Biochemist: The target is ribosomal-protein-alanine N-acetyltransferase from Desulfobacterales.

Target sequence: MESWRIMPITEEDIDQIIEIENDLFQKPWSRTSCLHELTCEGSYNFGIAFTDPDRPSQFIAYIFFRIIMDEMHLFRIGVAQKWQKKGFATYLFQQSIQIASEKGADTVYLEVRASNTPAISLYHKLGFRLIGKRPRYYPETNEDALVLMKQIDLTFSQSSAQIMPGQS

Starting minibinder sequence: MELTLTEQEEREYRRLKREAEEAFRRNPDLPSADYDVRLDDGRYRLEVFRLRSPDGRPPHHMARLFPYDFEDRDPEDIAV

Predicted starting complex, target first:
């Protein structure tokens, strides 16, 4: 019986996260950046992983975000290539927004490459809208970052139905 | 790790964001403004960014806190 769950990322998981990063990104996060984010105040770091008491967890996806006051800031989402386009990023992000909402956040901000059409499409479906851009934010491609924002409705509990990932 | 601001720290955070907004009005070429911030658990740098409006709407400002001794962080991105 194989199952996955959301779990916190720890230092022991970083090498696996870095392997996924190297497979996914032209500019992967360094080990130093990952370690710093795990220890930074206000930072939250979760993954989706298959778990087995007798073996190390095998990660499917991960997210890094921060909460300060009433704002959630998404920094990174990665989904291992073979698990992409199965709803894992959406599920993990929605669960993370719920956590931020429970901690008093009412707004979510993120940056995304102008060329990253799949991510932009995902964010639009989640109710994000474009509020501006940061010129030439990505040094390796000299691309702008689009800055998207979503308002979280703090007057309602999580009443929306959630679609479980892995349903294809 | 949860970051909770005192009432005084929250007021200072909001004051600095307003100060940055005034600086942006005075200097249309200024892309960001940085401030040193002391919180209970250490020193931070507050960076307030001026976002370029996509369609002529009023500009939006975004703020982020970084630990003072934080090295340059790799850019934010996503792969789905």
């Amino acid at each position: 019986m194989e199952s996955w769950r959301i779990m916190p990322i720890t230092e022991e998981d970083i090498d696996q996260i870095i392997e996924i990063e190297n497979d996914l990104f032209q500019k992967p996060w360094s080990r130093t950046s990952c370690l710093h984010e795990l220890t930074c105040e206000g930072s939250y770091n979760f993954g989706i992983a298959f778990t087995d008491p007798d073996r190390p967890s095998q990660f499917i996806a991960y997210i890094f975000f921060r909460i300060i006051m009433d704002e959630m800031h998404l920094f990174r989402i990665g989904v291992a290539q073979k698990w992409q386009k199965k709803g894992f990023a959406t599920y993990l992000f929605q669960q993370s927004i719920q956590i931020a909402s429970e901690k008093g956040a009412d707004t979510v901000y993120l940056e995304v490459r102008a060329s990253n059409t799949p991510a932009i499409s995902l964010y639009h479906k989640l109710g994000f809208r474009l509020i501006g851009k940061r010129p030439r934010y990505y040094p390796e491609t000299n691309e702008d970052a689009l800055v998207l924002m979503k308002q979280i409705d703090l007057t309602f509990s999580q009443s929306s139905a959630q679609i479980m990932p892995g349903q294809s | 790790m949860e970051l909770t601001l005192t009432e005084q720290e929250e007021r200072e955070y909001r004051r600095l964001k307003r100060e940055a907004e005034e600086a942006f009005r005075r200097n249309p070429d200024l892309p960001s403004a940085d401030y040193d911030v002391r919180l209970d658990d250490g020193r931070y740098r507050l960076e307030v960014f001026r976002l370029r409006s996509p369609d002529g709407r009023p500009p939006h400002h975004m703020a982020r806190l970084f630990p003072y001794d934080f090295e340059d962080r790799d850019p934010e991105d996503i792969a789905v």

Structural biologist: Every structure and binding outcome we discuss is computed, not measured.

Biochemist: How does the first candidate, E2->Q/L51->K, fare?

Structural biologist: Binder loop residue E2 only grazes the target, while L51, on strand 2, rests against target I131 and V147. The model rates this candidate far less likely to bind, so the starting design stays as the baseline. No reliable pose emerges. Putting a charge against a hydrophobic patch may be costly, though the two swaps aren't separated.

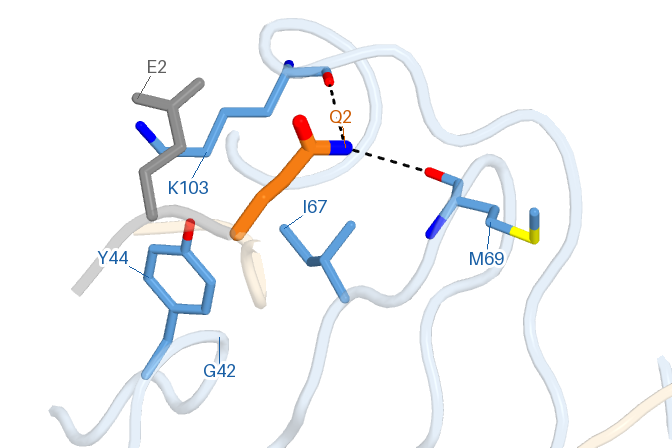
E2->Q, with the old side chain in gray, the new one in orange, and target G42, Y44, I67, M69 and K103 in blue. The close-ups each come from a single predicted structure, whose polar contacts are dashed; the discussion ignores those that don't recur across predictions.

Biochemist: What about K17->R?

Structural biologist: K17, in the binder's first helix, forms a salt bridge with target E71. With arginine the design is more likely to bind, by the model, and becomes the baseline. The same bridge persists, so the contacts don't explain the gain. Perhaps arginine's broader charged group meets the carboxylate more easily.

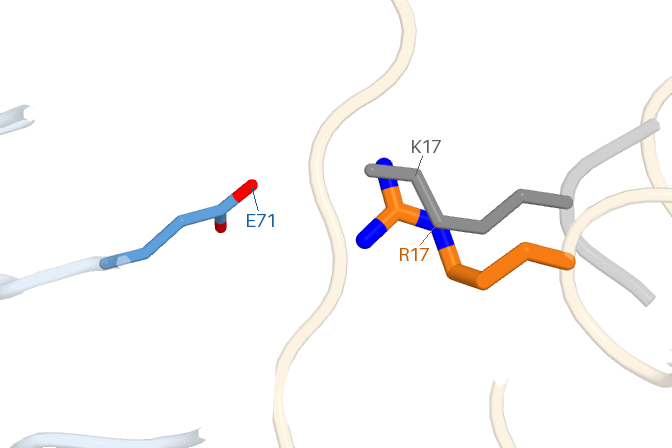
K17->R beside target E71.

Biochemist: And R64->Y?

Structural biologist: Binder R64, on strand 3, hydrogen-bonds to target H73, touches F75 and pairs with E111, but lies near the target's positive R134. The predicted chance of binding hardly moves, and arginine stays. Tyrosine lies against target H73 and F75 and hydrogen-bonds to E111. Losing both an attraction and a repulsion may roughly balance out.

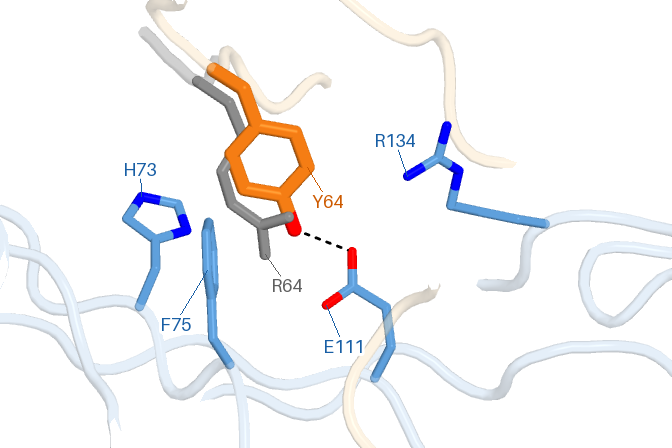
R64->Y among target H73, F75, E111 and R134.

Biochemist: What comes of G42->K/F70->Y?

Structural biologist: Binder G42, on strand 2, has no lasting contact, and loop residue F70 leans on target H36. The model finds this pair more likely to bind, so both enter the baseline. K42 forms a salt bridge with target E41, while Y70 keeps the H36 contact. The added charge pairing is a plausible reason, but neither swap is tested alone.

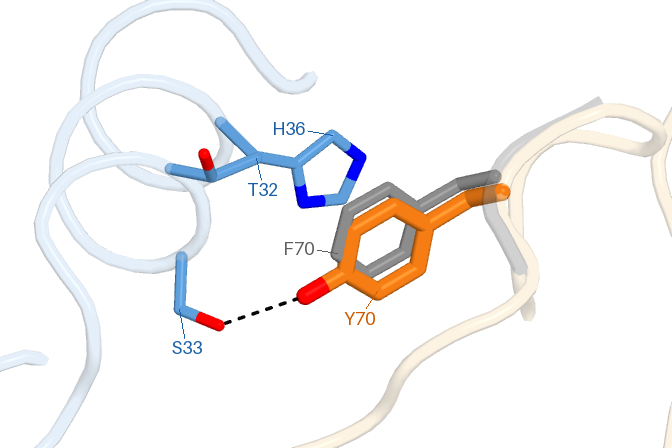
F70->Y near target T32, S33 and H36.

Biochemist: What does Y44->F do?

Structural biologist: The binder's Y44, also on strand 2, just brushes target E41. This candidate is predicted to be about as likely to bind, and isn't kept. Phenylalanine makes the same glancing contact, suggesting that the hydroxyl adds little in this design.

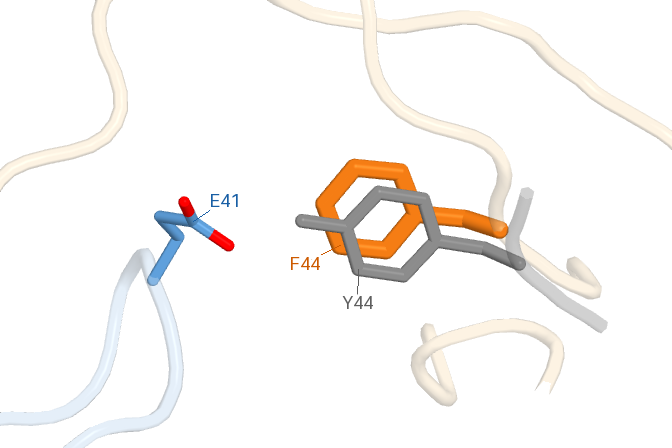
Y44->F beside target E41.

Biochemist: How about L65->Q?

Structural biologist: On binder strand 3, L65 sits against target I68, and its backbone hydrogen-bonds to target R66. Glutamine leaves the design far less likely to bind in the model, so leucine remains. There is no trustworthy pose to inspect, but a polar amide is probably a poor partner for isoleucine's hydrocarbon side chain.

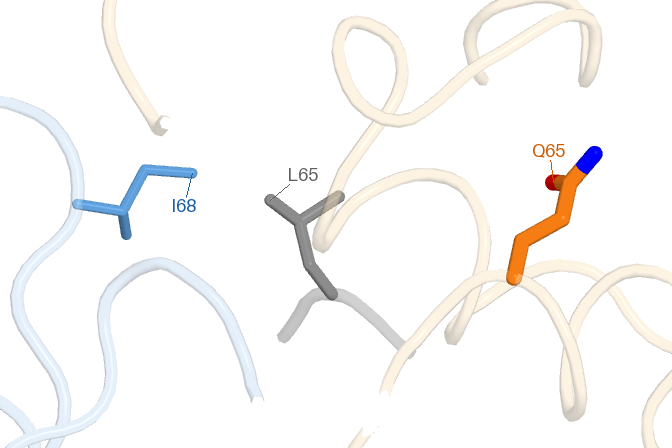
L65->Q laid onto the earlier design's pose, beside target I68.

Biochemist: And R57->G/Y70->F?

Structural biologist: Both lie in binder loops, R57 skimming target L130 and Y70 resting on H36. By the model, binding is about equally likely, and the baseline stands. G57 has no stable contact, F70 still meets H36, and binder R52 loses its backbone hydrogen bond to target K133. Neither the arginine nor the hydroxyl seems essential, unless their effects cancel.

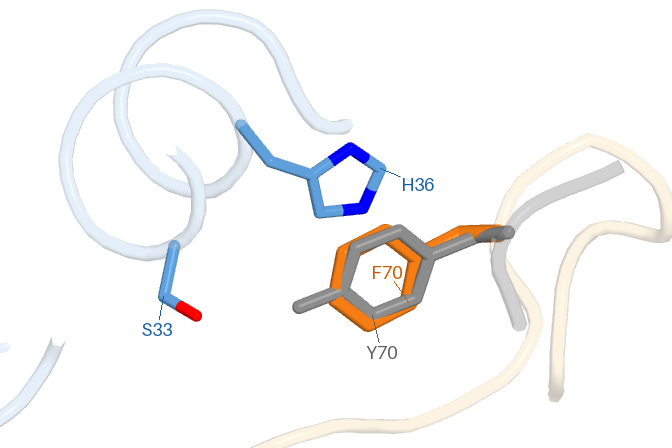
Y70->F near target S33 and H36.

Biochemist: What happens with Y44->D?

Structural biologist: Binder Y44 still makes only marginal contact with target E41. The computed result is a design much less likely to bind, and it is dropped. No dependable pose appears. Aspartate could repel E41, but since phenylalanine is tolerated, the missing ring may matter too, perhaps as support for the binder's fold.

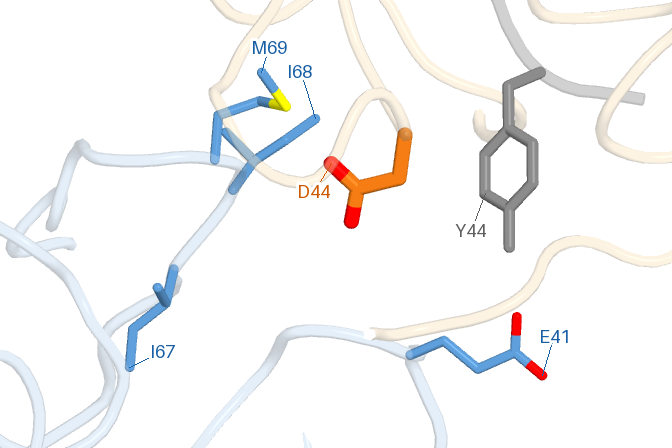
Y44->D laid onto the earlier design's pose, with target E41, I67, I68 and M69.

Biochemist: Where does L65->F land?

Structural biologist: This replaces the binder leucine that touches target I68 and bonds through its backbone to R66. The model judges it less likely to bind, so L65 stays. Phenylalanine preserves both contacts, but binder Y13 loses target I68, and binder R17 loses its bridge to E71. The bulkier ring may displace the helix. With glutamine's larger setback, this suggests that both hydrophobicity and size count.

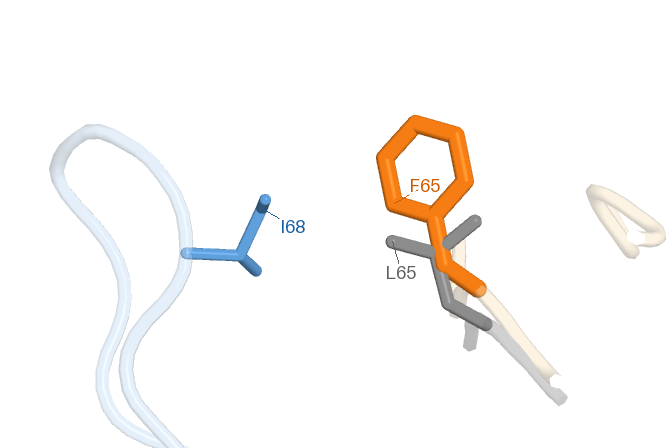
L65->F beside target I68.

Biochemist: What about E10->Q/D77->A?

Structural biologist: Binder E10, in helix 1, touches target M69. D77, on binder strand 4, contacts target F25, pairs backbones with F75 and forms a salt bridge with R113. The modelled likelihood of binding is essentially unchanged, and neither swap is kept. Q10 still meets M69, but the pose shifts and A77 has no steady partner. The contacts don't explain why that costs so little.

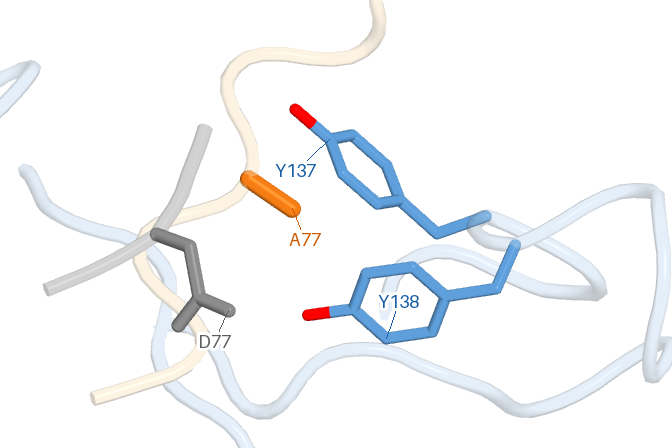
D77->A, with the old binder laid onto the new pose, near target Y137 and Y138.

Biochemist: How does P75->K/I78->N fare?

Structural biologist: Binder loop residue P75 lies against target Y137 and Y138, with backbone bonds to W29 and R76. I78, on binder strand 4, nestles against target I77 and Y123. This candidate is more likely to bind, the model says, and becomes the baseline. Those contacts persist, K75 also reaches target P139, and N78 adds hydrogen bonds to target Y123 and the E111 backbone. The amide may satisfy polar groups that isoleucine cannot, though either swap could drive the gain.

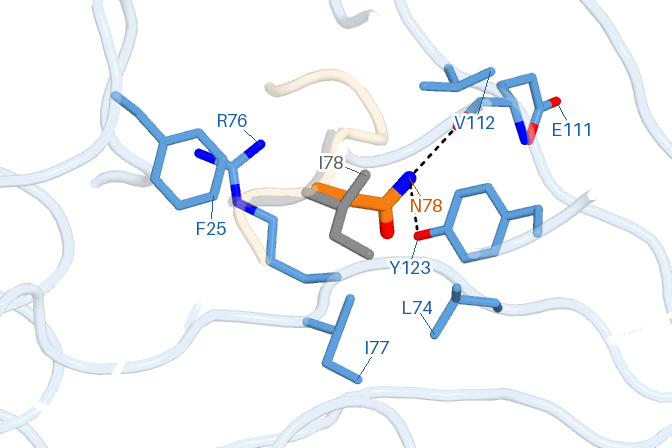
I78->N among target residues including I77, E111 and Y123.

Biochemist: And A63->P/V80->A?

Structural biologist: A63, on binder strand 3, scarcely reaches target H73, while the terminal V80 sits against target A89, A119 and L122. Binding becomes far less likely by the model, and both swaps are discarded. P63 touches target E71, A80 loses its hold, and binder R64 loses its hydrogen bond to H73. Proline, lacking a backbone NH, may disturb the strand, and alanine may be too small for the hydrophobic patch.

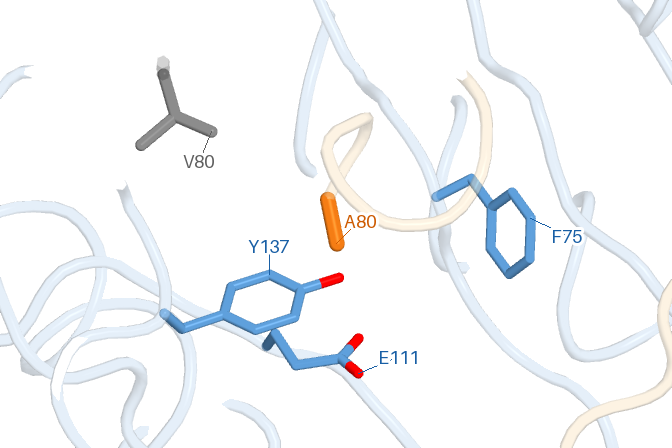
V80->A, with the old binder laid onto the new pose, near target F75, E111 and Y137.

Biochemist: What does Y44->K give?

Structural biologist: In the current baseline, binder Y44 hydrogen-bonds to target E41. The lysine version is predicted to be far less likely to bind, so tyrosine stays. It yields no convincing pose, although its charge complements E41. With both charges disfavored, loss of the aromatic ring is the likelier explanation.

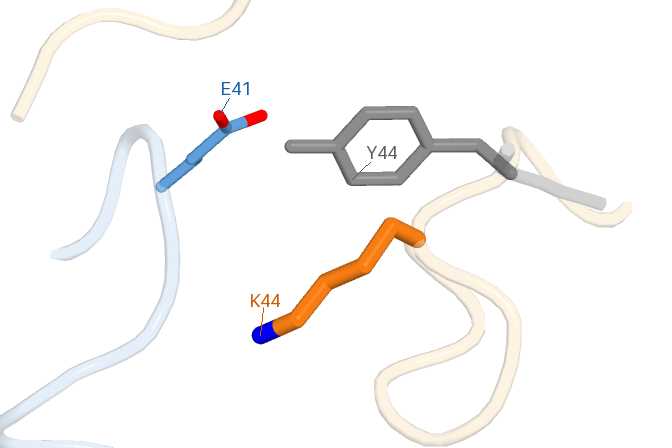
Y44->K beside target E41.

Biochemist: How about L3->E/E47->M?

Structural biologist: Binder loop residue L3 lies against target E41, and E47, on strand 2, grazes target R134. The model makes this candidate much less likely to bind, leaving the baseline as it is. Its placement is too uncertain to read contacts from. A glutamate beside E41 could be repelled, but the methionine may contribute too.

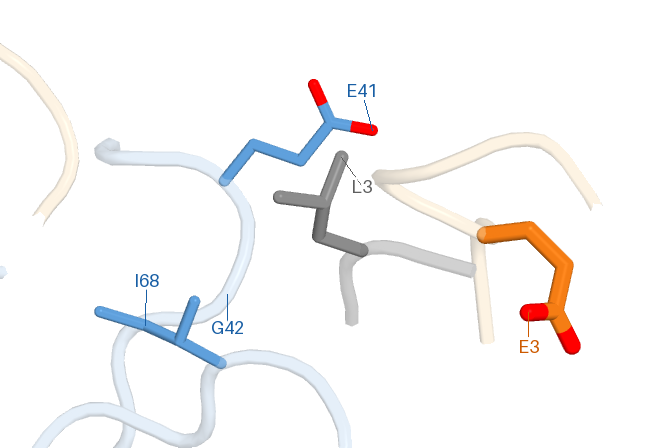
L3->E near target E41, G42 and I68.

Biochemist: What comes of A63->P/R64->Q?

Structural biologist: Binder A63 lightly touches target H73, and R64 engages target H73, F75 and E111. Together the swaps make binding far less likely in the prediction, and neither is kept. P63 meets target E71 and Y109. Q64 hydrogen-bonds to target H73 and R134, but the E111 salt bridge is gone. Tyrosine at 64 manages without that bridge, and both P63 candidates fall sharply, so proline is the main suspect, though it is never tested alone.

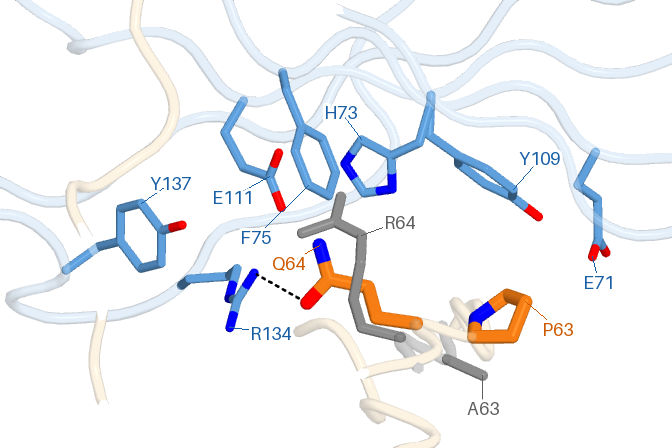
A63->P/R64->Q among target residues including E71, H73, Y109, E111 and R134.

Biochemist: And M1->R/P54->I/H60->R/M62->L?

Structural biologist: In the binder's loops, M1 touches target T39 and E41 and pairs backbones with G42 and S43, P54 skims target L130 and G132, and H60 rests on I131. M62, on binder strand 3, contacts target Y109 and V147. By the model, the combination is more likely to bind, and all four join the baseline. R1 gains a salt bridge with target E41, and I54 settles against L130, G132 and K133. R60 keeps I131 but approaches the target's positive R129, while L62 retains Y109. The new bridge and fuller packing may outweigh that repulsion, but no single swap can be credited.

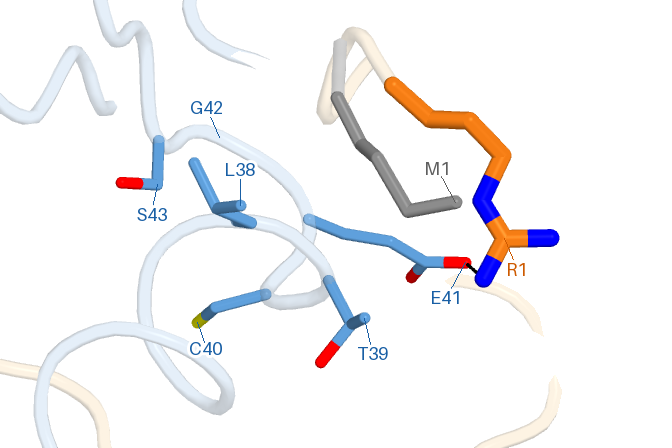
M1->R near target L38 through S43.

Biochemist: What does Y44->K do on this baseline?

Structural biologist: Binder Y44 again hydrogen-bonds to target E41. With lysine, the design is far less likely to bind according to the model, and the swap is set aside. Once more no reliable pose emerges, supporting the inference that a complementary charge cannot replace this ring.

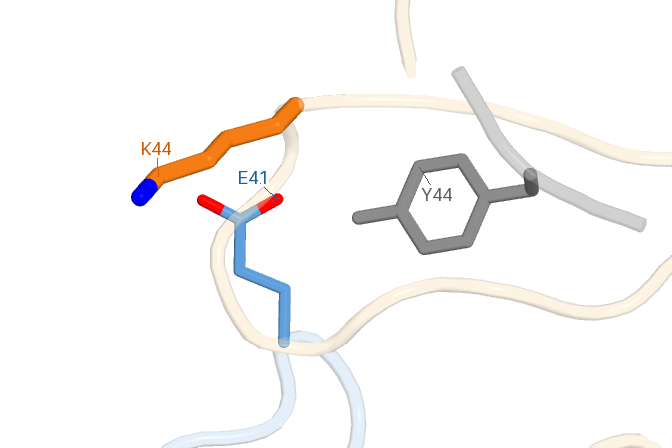
Y44->K laid onto the earlier design's pose, beside target E41.

Biochemist: Which design is best overall?

Structural biologist: The one carrying M1->R/K17->R/G42->K/P54->I/H60->R/M62->L/F70->Y/P75->K/I78->N. Its interface is confidently predicted, and the model finds it far more likely to bind than the start.

Its sequence: RELTLTEQEEREYRRLRREAEEAFRRNPDLPSADYDVRLDDKRYRLEVFRLRSIDGRPPRHLARLFPYDYEDRDKEDNAV

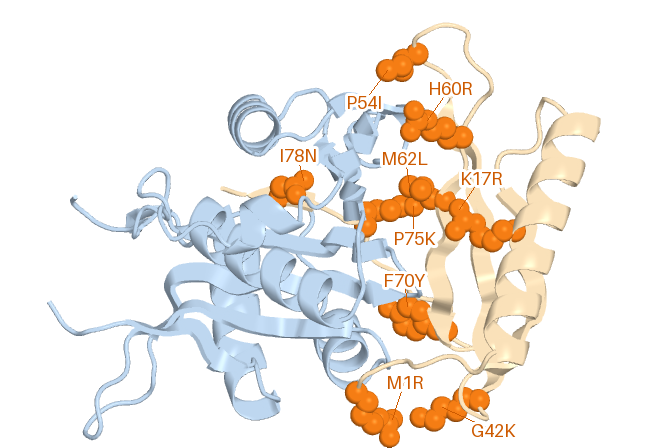
The whole final complex, with the target pale blue, the binder pale orange, and side chains that differ from the start as orange spheres.

Biochemist: So what does this target want from a binder?

Structural biologist: The predictions favor positive side chains facing its acids: binder R1 and K42 at target E41, and R17 at E71. They favor hydrophobic packing from binder L51 and I54 around target L130 to K133, L65 at I68, and V80 at A89 and L122. The binder's tail, from 75 to 79, is held by backbone hydrogen bonds, with N78 adding polar contacts to target E111 and Y123. Binder position 64 accepts arginine or tyrosine, and 44 appears to need an aromatic ring despite its modest target contact.

They disfavor either charge at binder position 44, and a polar or bulkier residue at 65. Proline at 63, glutamate at 3, lysine at 51 and alanine at 80 also look worth avoiding, though that evidence comes only from paired swaps.